# Mutating a minibinder against a MarR regulator

Our target was the putative transcriptional regulator MarR from Helicobacter mustelae.

Target sequence: MEQSHTQESIAVLENNDIIKKIFAIEKKVRAIIVESLRQFDIGFEQAKLLMILEAHEQKSKEAIHAKRIAEILCKDKTTISRAIQVLEGKGLILCQKGSGDKRAIEISLTKEGKRLVGIVYNVKIHHIQKFHQHFTQEEKENLTRLLSHLLEILE

Starting binder: MKKEYREILFAIIKESFGNVNLTEEEKEKIWELFKKALPEDIDIDFFTYYIYRAFANPDISIEKLYKIFKEELKR

Structure prediction before any mutation:
């Protein structure tokens, strides 16, 4: 009884510690990104929208529509529309009516939006360099493998 | 051109291609090639943006990446 309870407590602590560490890391990464973008006065969700625009522009020369962004972010149309209004008002994105369907709003990065994406990339590079300083190559490969396996389990 | 830009380029190369065993001579040759494409006073955030954009398709050679980088700078 006492031995079984101790083993369950250790197992629960280890599982909770791993899950808590994952959430704590995500929270820290989110805070780092938001702080790096303080001059723009935007939140994490708005930064995420900009990174989705960048990812799309890397893959395609065709403009992306607000509807597609809402699908990718799994957010309702109103929530995305508000984020777009904020970003457009700050000069970070350009909204235009589509050449084919004039009701479709096409969204792209402005020059200043591209600079913001560059800031996020520089933050990423800084932390990757810090990561290299604190971990061996074997440790990094093992961590990547284990995290990839966890993602596969969660599908 | 500041030392940090060179460091950014090679950090992105390492991320894109893994641990590439480049000699210092090879690194300097690559750096001189990319440096020729740059405005002397390019903002570091724009530099990083365009390098990442150019490296979006990493299945090509360094020479091809340089060509793509030059084209991205025009956009």
């Amino acid at each position: 009884m006492e031995q079984s309870h101790t083993q369950e407590s250790i197992a629960v602590l280890e599982n909770n510690d791993i899950i808590k560490k994952i959430f704590a890391i995500e929270k820290k990464v989110r805070a780092i990104i938001v702080e790096s973008l303080r001059q723009f006065d935007i939140g994490f969700e708005q930064a995420k929208l900009l990174m989705i625009l960048e990812a799309h522009e890397q893959k395609s020369k065709e403009a992306i529509h607000a509807k597609r962004i809402a699908e990718i972010l799994c957010k309702d149309k109103t929530t995305i529309s508000r984020a777009i209004q904020v970003l457009e008002g700050k000069g970070l994105i350009l909204c235009q009516k589509g050449s084919g369907d004039k009701r479709a709003i096409e969204i792209s990065l402005t020059k200043e939006g591209k600079r913001l994406v560059g800031i996020v990339y520089n933050v990423k590079i800084h932390h990757i360099q810090k990561f290299h300083q604190h971990f061996t190559q074997e440790e990094k490969e093992n961590l990547t493998r284990l995290l990839s396996h966890l993602l596969e389990i969660l599908e | 051109m500041k030392k940090e830009y060179r460091e950014i380029l090679f950090a992105i190369i390492k991320e894109s291609f893994g641990n590439v065993n480049l000699t210092e001579e090879e690194k300097e040759k690559i750096w001189e090639l990319f440096k020729k494409a740059l405005p002397e006073d390019i903002d570091i955030d724009f530099f990083t943006y365009y390098i990442y954009r150019a490296f979006a398709n990493p299945d090509i050679s360094i020479e091809k990446l340089y060509k793509i980088f030059k084209e991205e700078l025009k956009r």

Every structure and binding outcome here was computed, with no experimental measurement behind it.

## 1. Position 60

Under I to L at position 60, the predicted interface became stronger. This binder loop residue made no lasting contact with the target in either form, so the contacts did not explain the gain. We carried L60 forward in the running best.

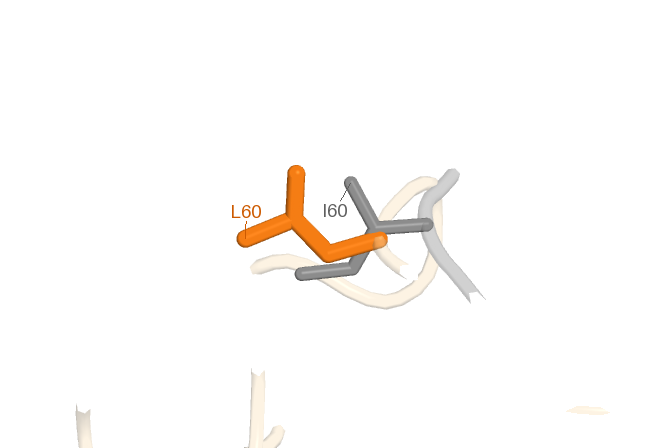
I to L at position 60, with no target residue near enough to draw; close-ups show old side chains in gray, new ones in orange and target residues in blue. These views use one predicted model apiece and draw its polar contacts as dashes; a bond that most other predictions lack is treated as absent in the text.

## 2. Positions 20, 46 and 65

Introducing V to I at position 20, F to L at 46 and L to N at 65 increased the predicted affinity. In binder helix 3, F46 had rested against target K111 and R115. L46 kept those and added K114, while binder D43 also reached R115. Positions 20 and 65 stayed off the interface.

A smaller, flexible side chain may have nestled better among those long lysine and arginine stems, though we could not credit it alone. All three mutations were kept.

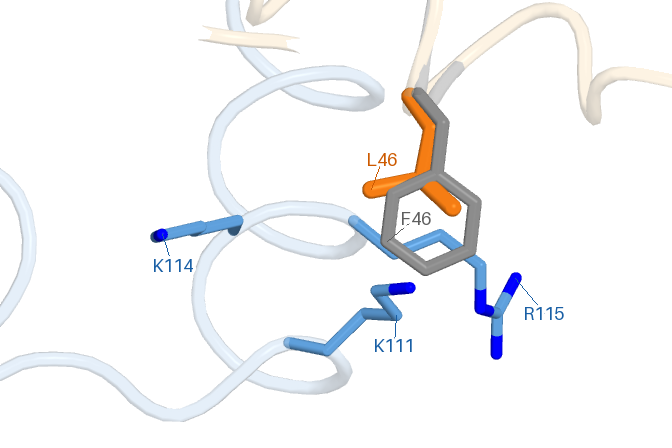
F to L at position 46, with target K111, K114 and R115.

## 3. Position 15

Carrying E to R at position 15, the modelled complex appeared less stable than the running best. In binder helix 1, E15 had formed a salt bridge with target K124, whereas R15 found no steady partner. The likely cost was replacing a complementary charge with one that lysine repels. We kept E15.

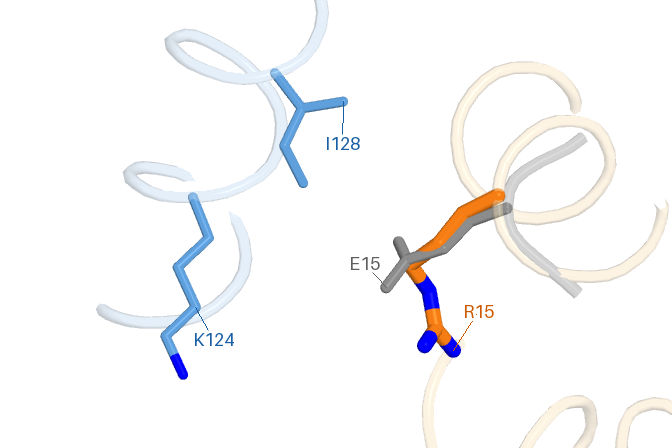
E to R at position 15, with target K124 and I128.

## 4. Positions 44, 49, 50 and 53

Given I to V at position 44, Y to Q at 49, Y to H at 50 and R to H at 53, the binder was expected to bind far worse. No reliable pose emerged, so we had only the old helix 3 contacts to go on.

Y49 had hydrogen-bonded to target E54 and lain against K114 and V117, and R53 had paired with E54 and E57. Positions 44 and 50 only grazed the target. Losing an aromatic ring and a positive charge together plausibly hurt, and the mutant was dropped.

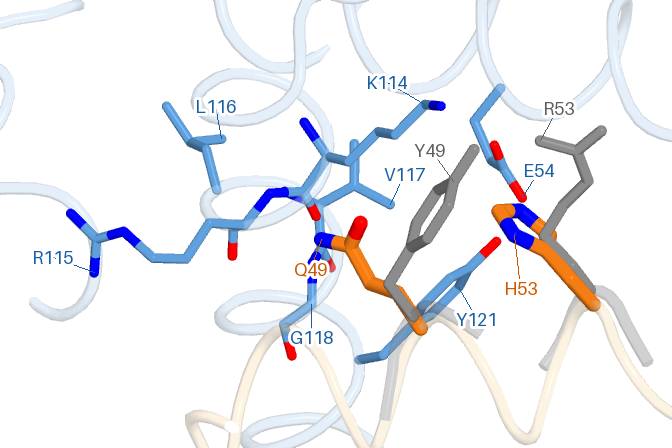
Y to Q at position 49 and R to H at 53, laid onto the earlier pose, with target residues including E54, K114 and V117.

## 5. Position 7

For E to D at position 7, the predicted binding was about unchanged. This helix 1 residue had no steady hold on the target before or after, so shortening it presumably disturbed little. The running best kept E7.

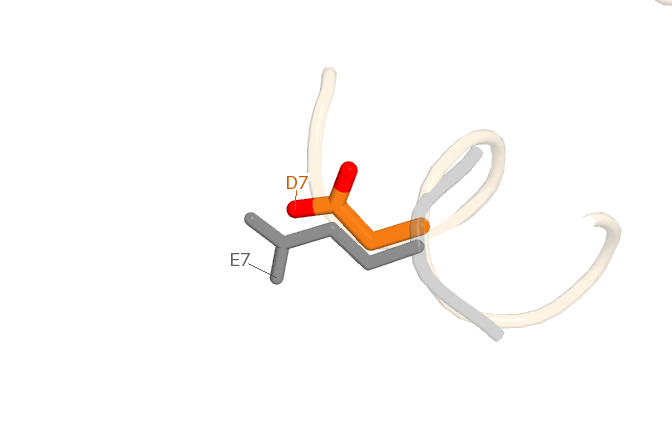
E to D at position 7, with no target residue near enough to draw.

## 6. Position 67

With K to E at position 67, the computed verdict was no real change. This was a full charge reversal in binder helix 4, but neither side chain engaged the target, which probably explained the tolerance. The running best stood.

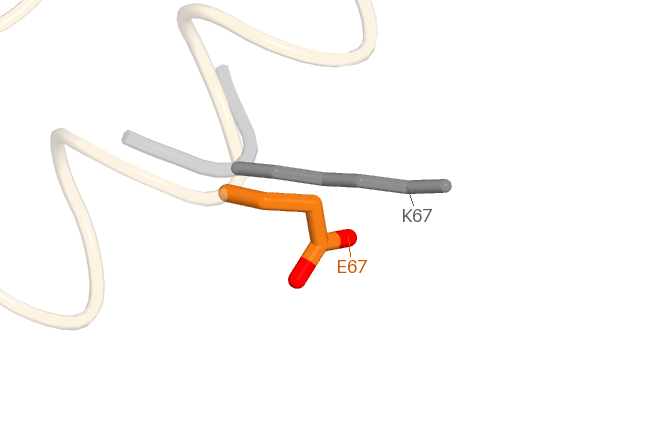
K to E at position 67, with no target residue close enough to show.

## 7. Positions 16, 49, 50 and 67

Under S to I at position 16, Y to F at 49, Y to F at 50 and K to E at 67, the modelled interface grew stronger. F49 gave up the hydrogen bond to target E54 but still lay against E54, K114 and V117, and now reached L109. Position 50 lost its faint contacts, while 16 and 67 had none.

Elsewhere, binder L73 met target K111 and D45 regained its salt bridge to R115. Binder Y52 left I125, and R53 stopped packing against E57 and Q58 and approached the like-charged K114. The plain ring may have suited the nonpolar L109 and V117, but the gain belonged to the set, and all four mutations went forward.

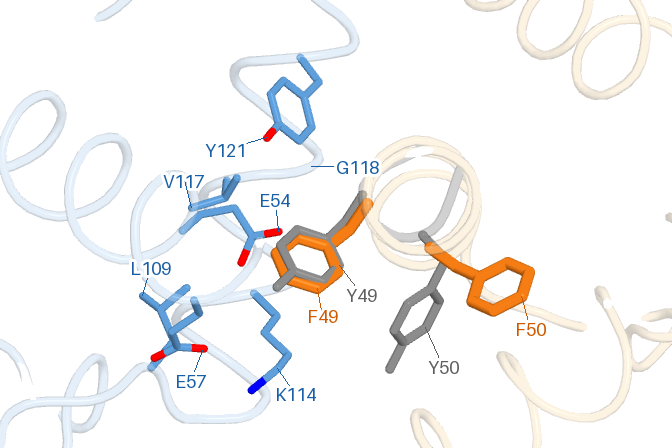
Y to F at positions 49 and 50, with target residues including E54, L109, K114 and V117.

## 8. Positions 14, 53, 72 and 73

Introducing K to V at position 14, R to Y at 53, E to D at 72 and L to A at 73 sharply decreased the predicted affinity. The mutant could not be placed with confidence.

Binder K14 had leaned on target H132, R53 had paired with E54 and E57, E72 had brushed K114, and L73 had covered K111. Shorter side chains and a lost charge may have loosened several parts of the interface at once. None was kept.

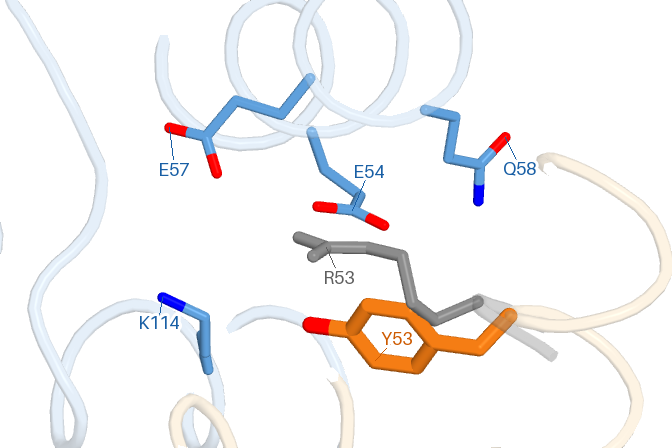
R to Y at position 53, laid onto the earlier pose, with target E54, E57, Q58 and K114.

## 9. Position 49

Carrying F to Y at position 49, the predicted complex appeared about as stable as the running best. Y49 touched the same target E54, L109, K114 and V117, without recovering its hydrogen bond. So either ring served, and removing the hydroxyl was unlikely to explain mutant 7 by itself.

Binder R53 also lost its salt bridges to E54 and E57, along with its unfavorable approach to K114. Those changes may have offset each other, or the bridges may have mattered little. We kept F49.

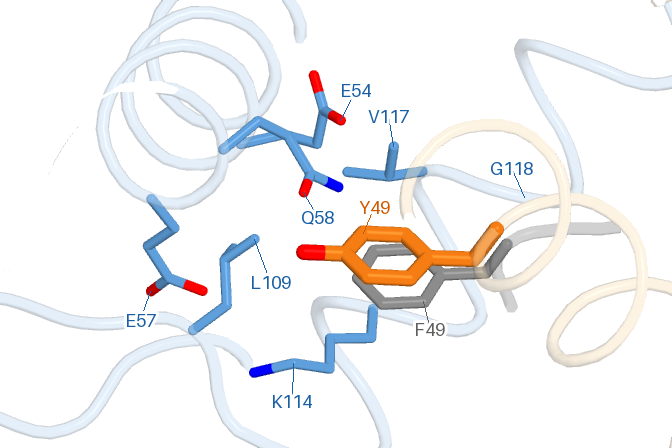
F to Y at position 49, with target residues including E54, L109, K114 and V117.

## 10. Positions 56, 69, 73 and 75

Given A to G at position 56, F to T at 69, L to V at 73 and R to Q at 75, the binder was predicted to bind much worse. It had no dependable pose.

Binder A56 had sat against target Q58 and L73 against K111, while F69 and R75 had only skimmed K114 and L94. Glycine, threonine and valine all favor helices less than the residues they replaced, so the fold may have suffered along with the packing. The mutant was set aside.

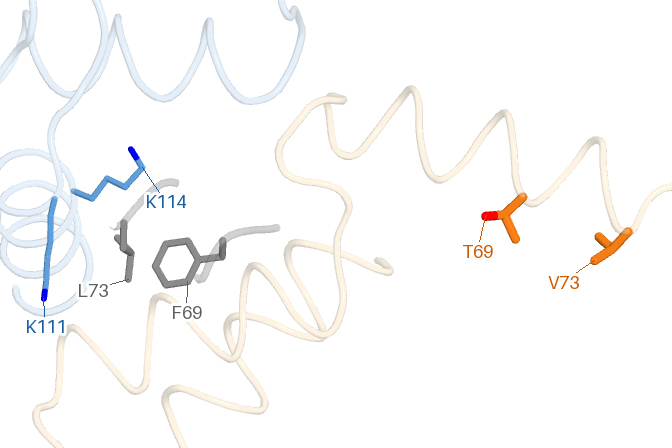
L to V at position 73 and F to T at 69, laid onto the earlier pose, with target K111 and K114.

## 11. Positions 7, 45, 46 and 49

For E to L at position 7, D to Y at 45, L to D at 46 and F to L at 49, predicted binding was greatly weakened. The binder adopted a different pose.

Binder D45 had engaged target R115, G118, I119 and N122, but Y45 lay on target A66, K67, A70 and K77. Position 46 moved from K114 and R115 to A104, and position 49 left its patch for S81, I84 and I105. Position 7 lost a glancing contact with Q129. Added bulk at 45, charge at 46 and the missing ring at 49 perhaps spoiled the original fit. We kept none.

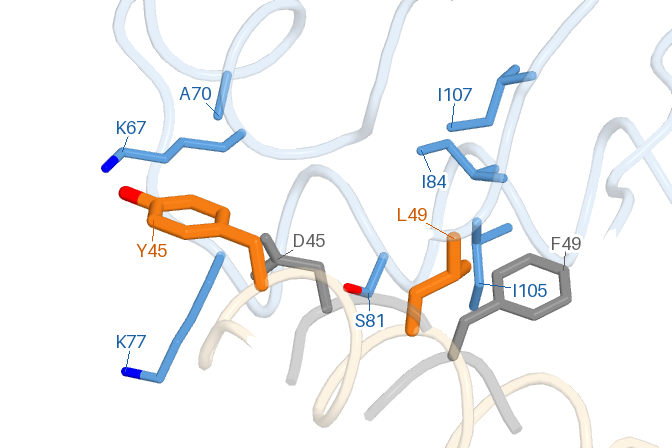
D to Y at position 45 and F to L at 49, with the old binder laid onto the new pose near target K67, A70, K77, S81, I84 and I105.

## 12. Positions 15, 49, 53 and 72

With E to D at position 15, F to R at 49, R to N at 53 and E to K at 72, the computed verdict was severe impairment. No trustworthy pose was found.

Binder E15 and R53 had supplied salt bridges, which shorter residues might not sustain. F49 and, lightly, E72 had touched target K114, so the mutations risked crowding positive charge around a lysine. The running best stayed.

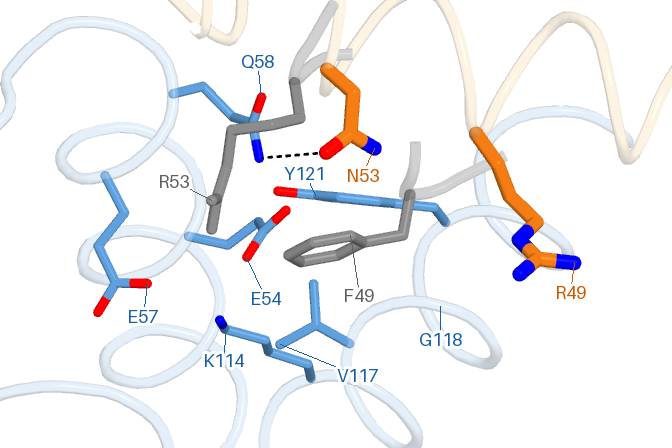
F to R at position 49 and R to N at 53, with target residues including E54, E57, K114 and V117.

## 13. Positions 49, 56, 73 and 75

Under F to K at position 49, A to T at 56, L to Y at 73 and R to K at 75, the predicted interface became far weaker. Its geometry was uncertain.

A charged residue at 49 probably matched target L109 and V117 poorly. Binder A56 and L73 had fitted against Q58 and K111, where larger residues may have crowded, while R75 was marginal. This mutant was discarded.

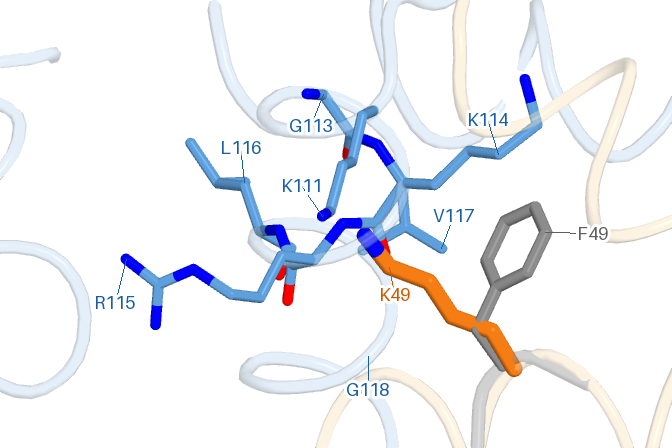
F to K at position 49, laid onto the earlier pose, with target residues including K114, V117 and G118.

## 14. Position 45

Introducing D to N at position 45 left the predicted affinity essentially unchanged. Binder N45 lost the salt bridge to target R115, yet kept the packing on R115, G118 and I119 and the hydrogen bond to N122. Size and hydrogen bonding therefore seemed to matter more here than charge. The running best retained D45.

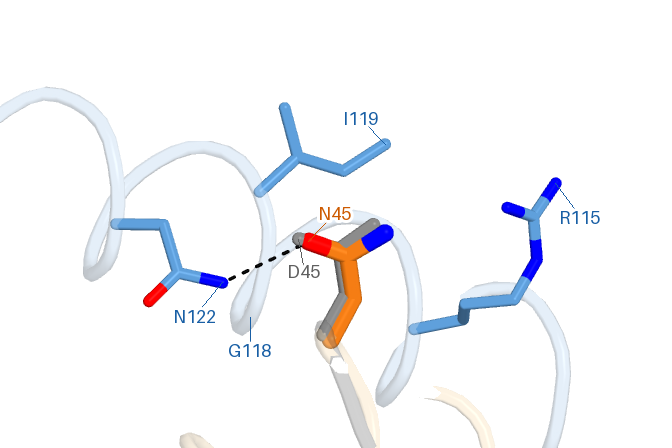
D to N at position 45, with target R115, G118, I119 and N122.

## 15. Positions 45, 49, 53 and 69

Carrying D to E at position 45, F to Y at 49, R to K at 53 and F to Y at 69, the modelled complex appeared far less stable. These conservative mutations left no convincing pose.

Y49 had been tolerated alone, which pointed to the others or to the combination. E45 may have been too long beside target G118 and N122, and K53 may have met E54 and E57 differently. Binder F69 had scarcely touched K114. We kept the running best.

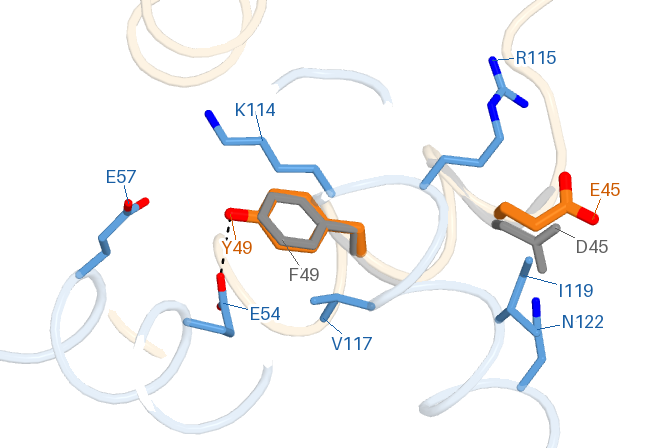
F to Y at position 49 and D to E at 45, with target residues including E54, K114, R115 and N122.

## 16. Positions 44, 46 and 49

Given I to N at position 44, L to P at 46 and F to N at 49, the binder was expected to bind far worse. Its placement was unresolved.

Binder I44 had just grazed target N122, but L46 had covered K114 and R115, and F49 had reached L109 and V117. Asparagine offered little nonpolar surface, and proline may have distorted helix 3. Nothing went forward.

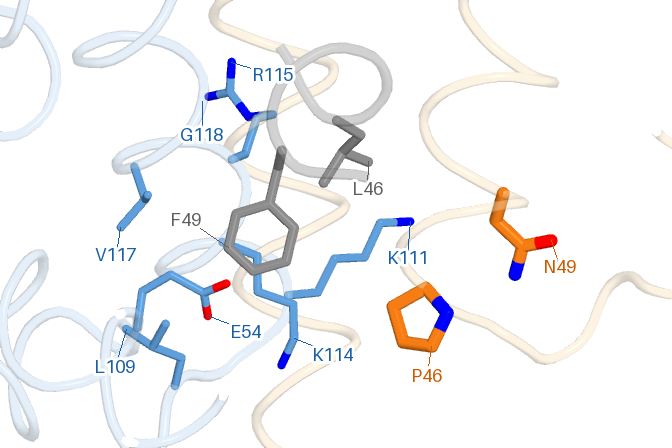
F to N at position 49 and L to P at 46, laid onto the earlier pose, with target residues including L109, K114, R115 and V117.

## 17. Positions 19, 73 and 75

For N to M at position 19, L to H at 73 and R to K at 75, predicted binding was much weakened. No credible pose remained.

Binder loop residues N19 and R75 had merely brushed target Q137 and L94. A polar histidine may have replaced L73 poorly against K111, but these modest contacts did not fully explain so large a loss. The running best held.

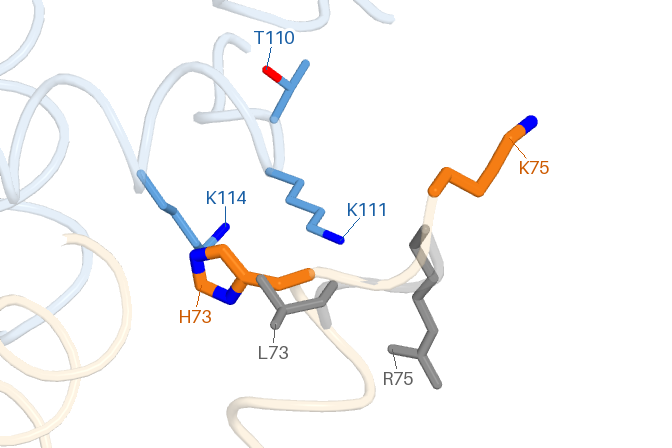
L to H at position 73 and R to K at 75, laid onto the earlier pose, with target T110, K111 and K114.

## 18. Positions 7, 15 and 19

With E to D at position 7, E to Q at 15 and N to E at 19, the computed verdict was a large impairment. The pose shifted, the salt bridge from binder position 15 to target K124 vanished, and positions 7 and 19 lost faint contacts with Q129 and Q137.

D7 had been neutral on an earlier design. As with mutant 3, losing the negative charge at 15 was a plausible cause, although E19 could have contributed. We dropped the mutant.

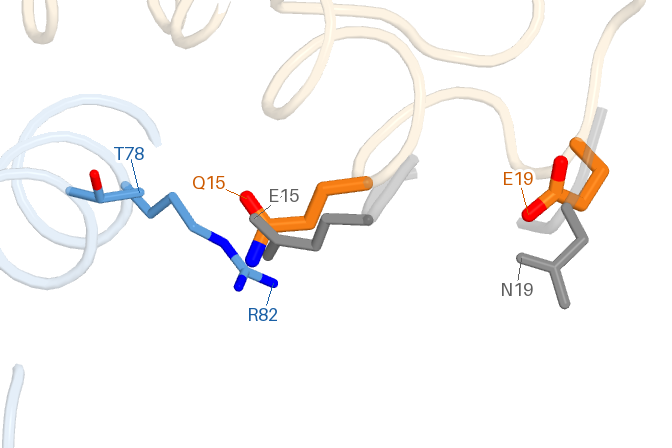
E to Q at position 15 and N to E at 19, with the old binder laid onto the new pose near target T78 and R82.

## What this target wanted

The best design was mutant 7, which included the mutations of mutants 1 and 2. It had a confidently modelled interface and was predicted to bind far better than the starting binder.

Final binder: MKKEYREILFAIIKEIFGNINLTEEEKEKIWELFKKALPEDIDIDLFTFFIYRAFANPDLSIEKNYEIFKEELKR

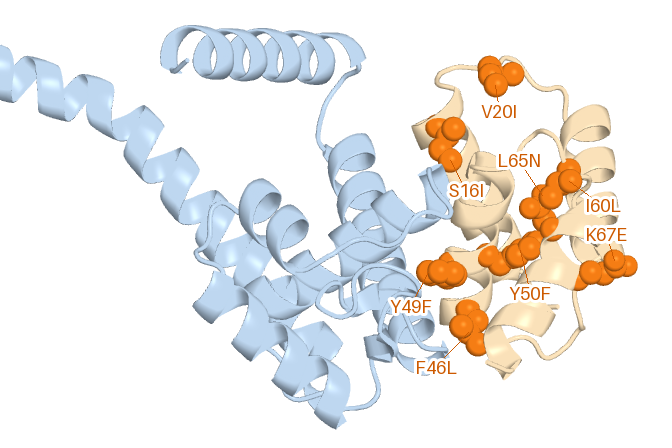
The final complex, with the target in pale blue, the binder in pale orange and side chains that differ from the start as orange spheres.

Binder helix 3 carried most of the interface. The predictions favored an aromatic F or Y at 49 against target L109, K114 and V117, and a short, polar D or N at 45 to hydrogen-bond with N122. They retained nonpolar L46 against K114 and R115, T48 and Y52 against Y121, and a small A56 beside Q58. R53 faced E54 and E57; every replacement came in a mutant that fared poorly, though its salt bridges seemed dispensable.

Outside that helix, the predictions favored a negative E15 opposite target K124. Binder I12, K14, D43 and L73 added packing on I125, H132, R115 and K111, respectively, though none was tested alone.

The clearest thing to avoid was a positive charge at 15. The predictions also disfavored mutants with a nonaromatic residue at 49, a longer one at 45, proline or an acid at 46, or a replacement for L73, although those lessons all came from combined mutations.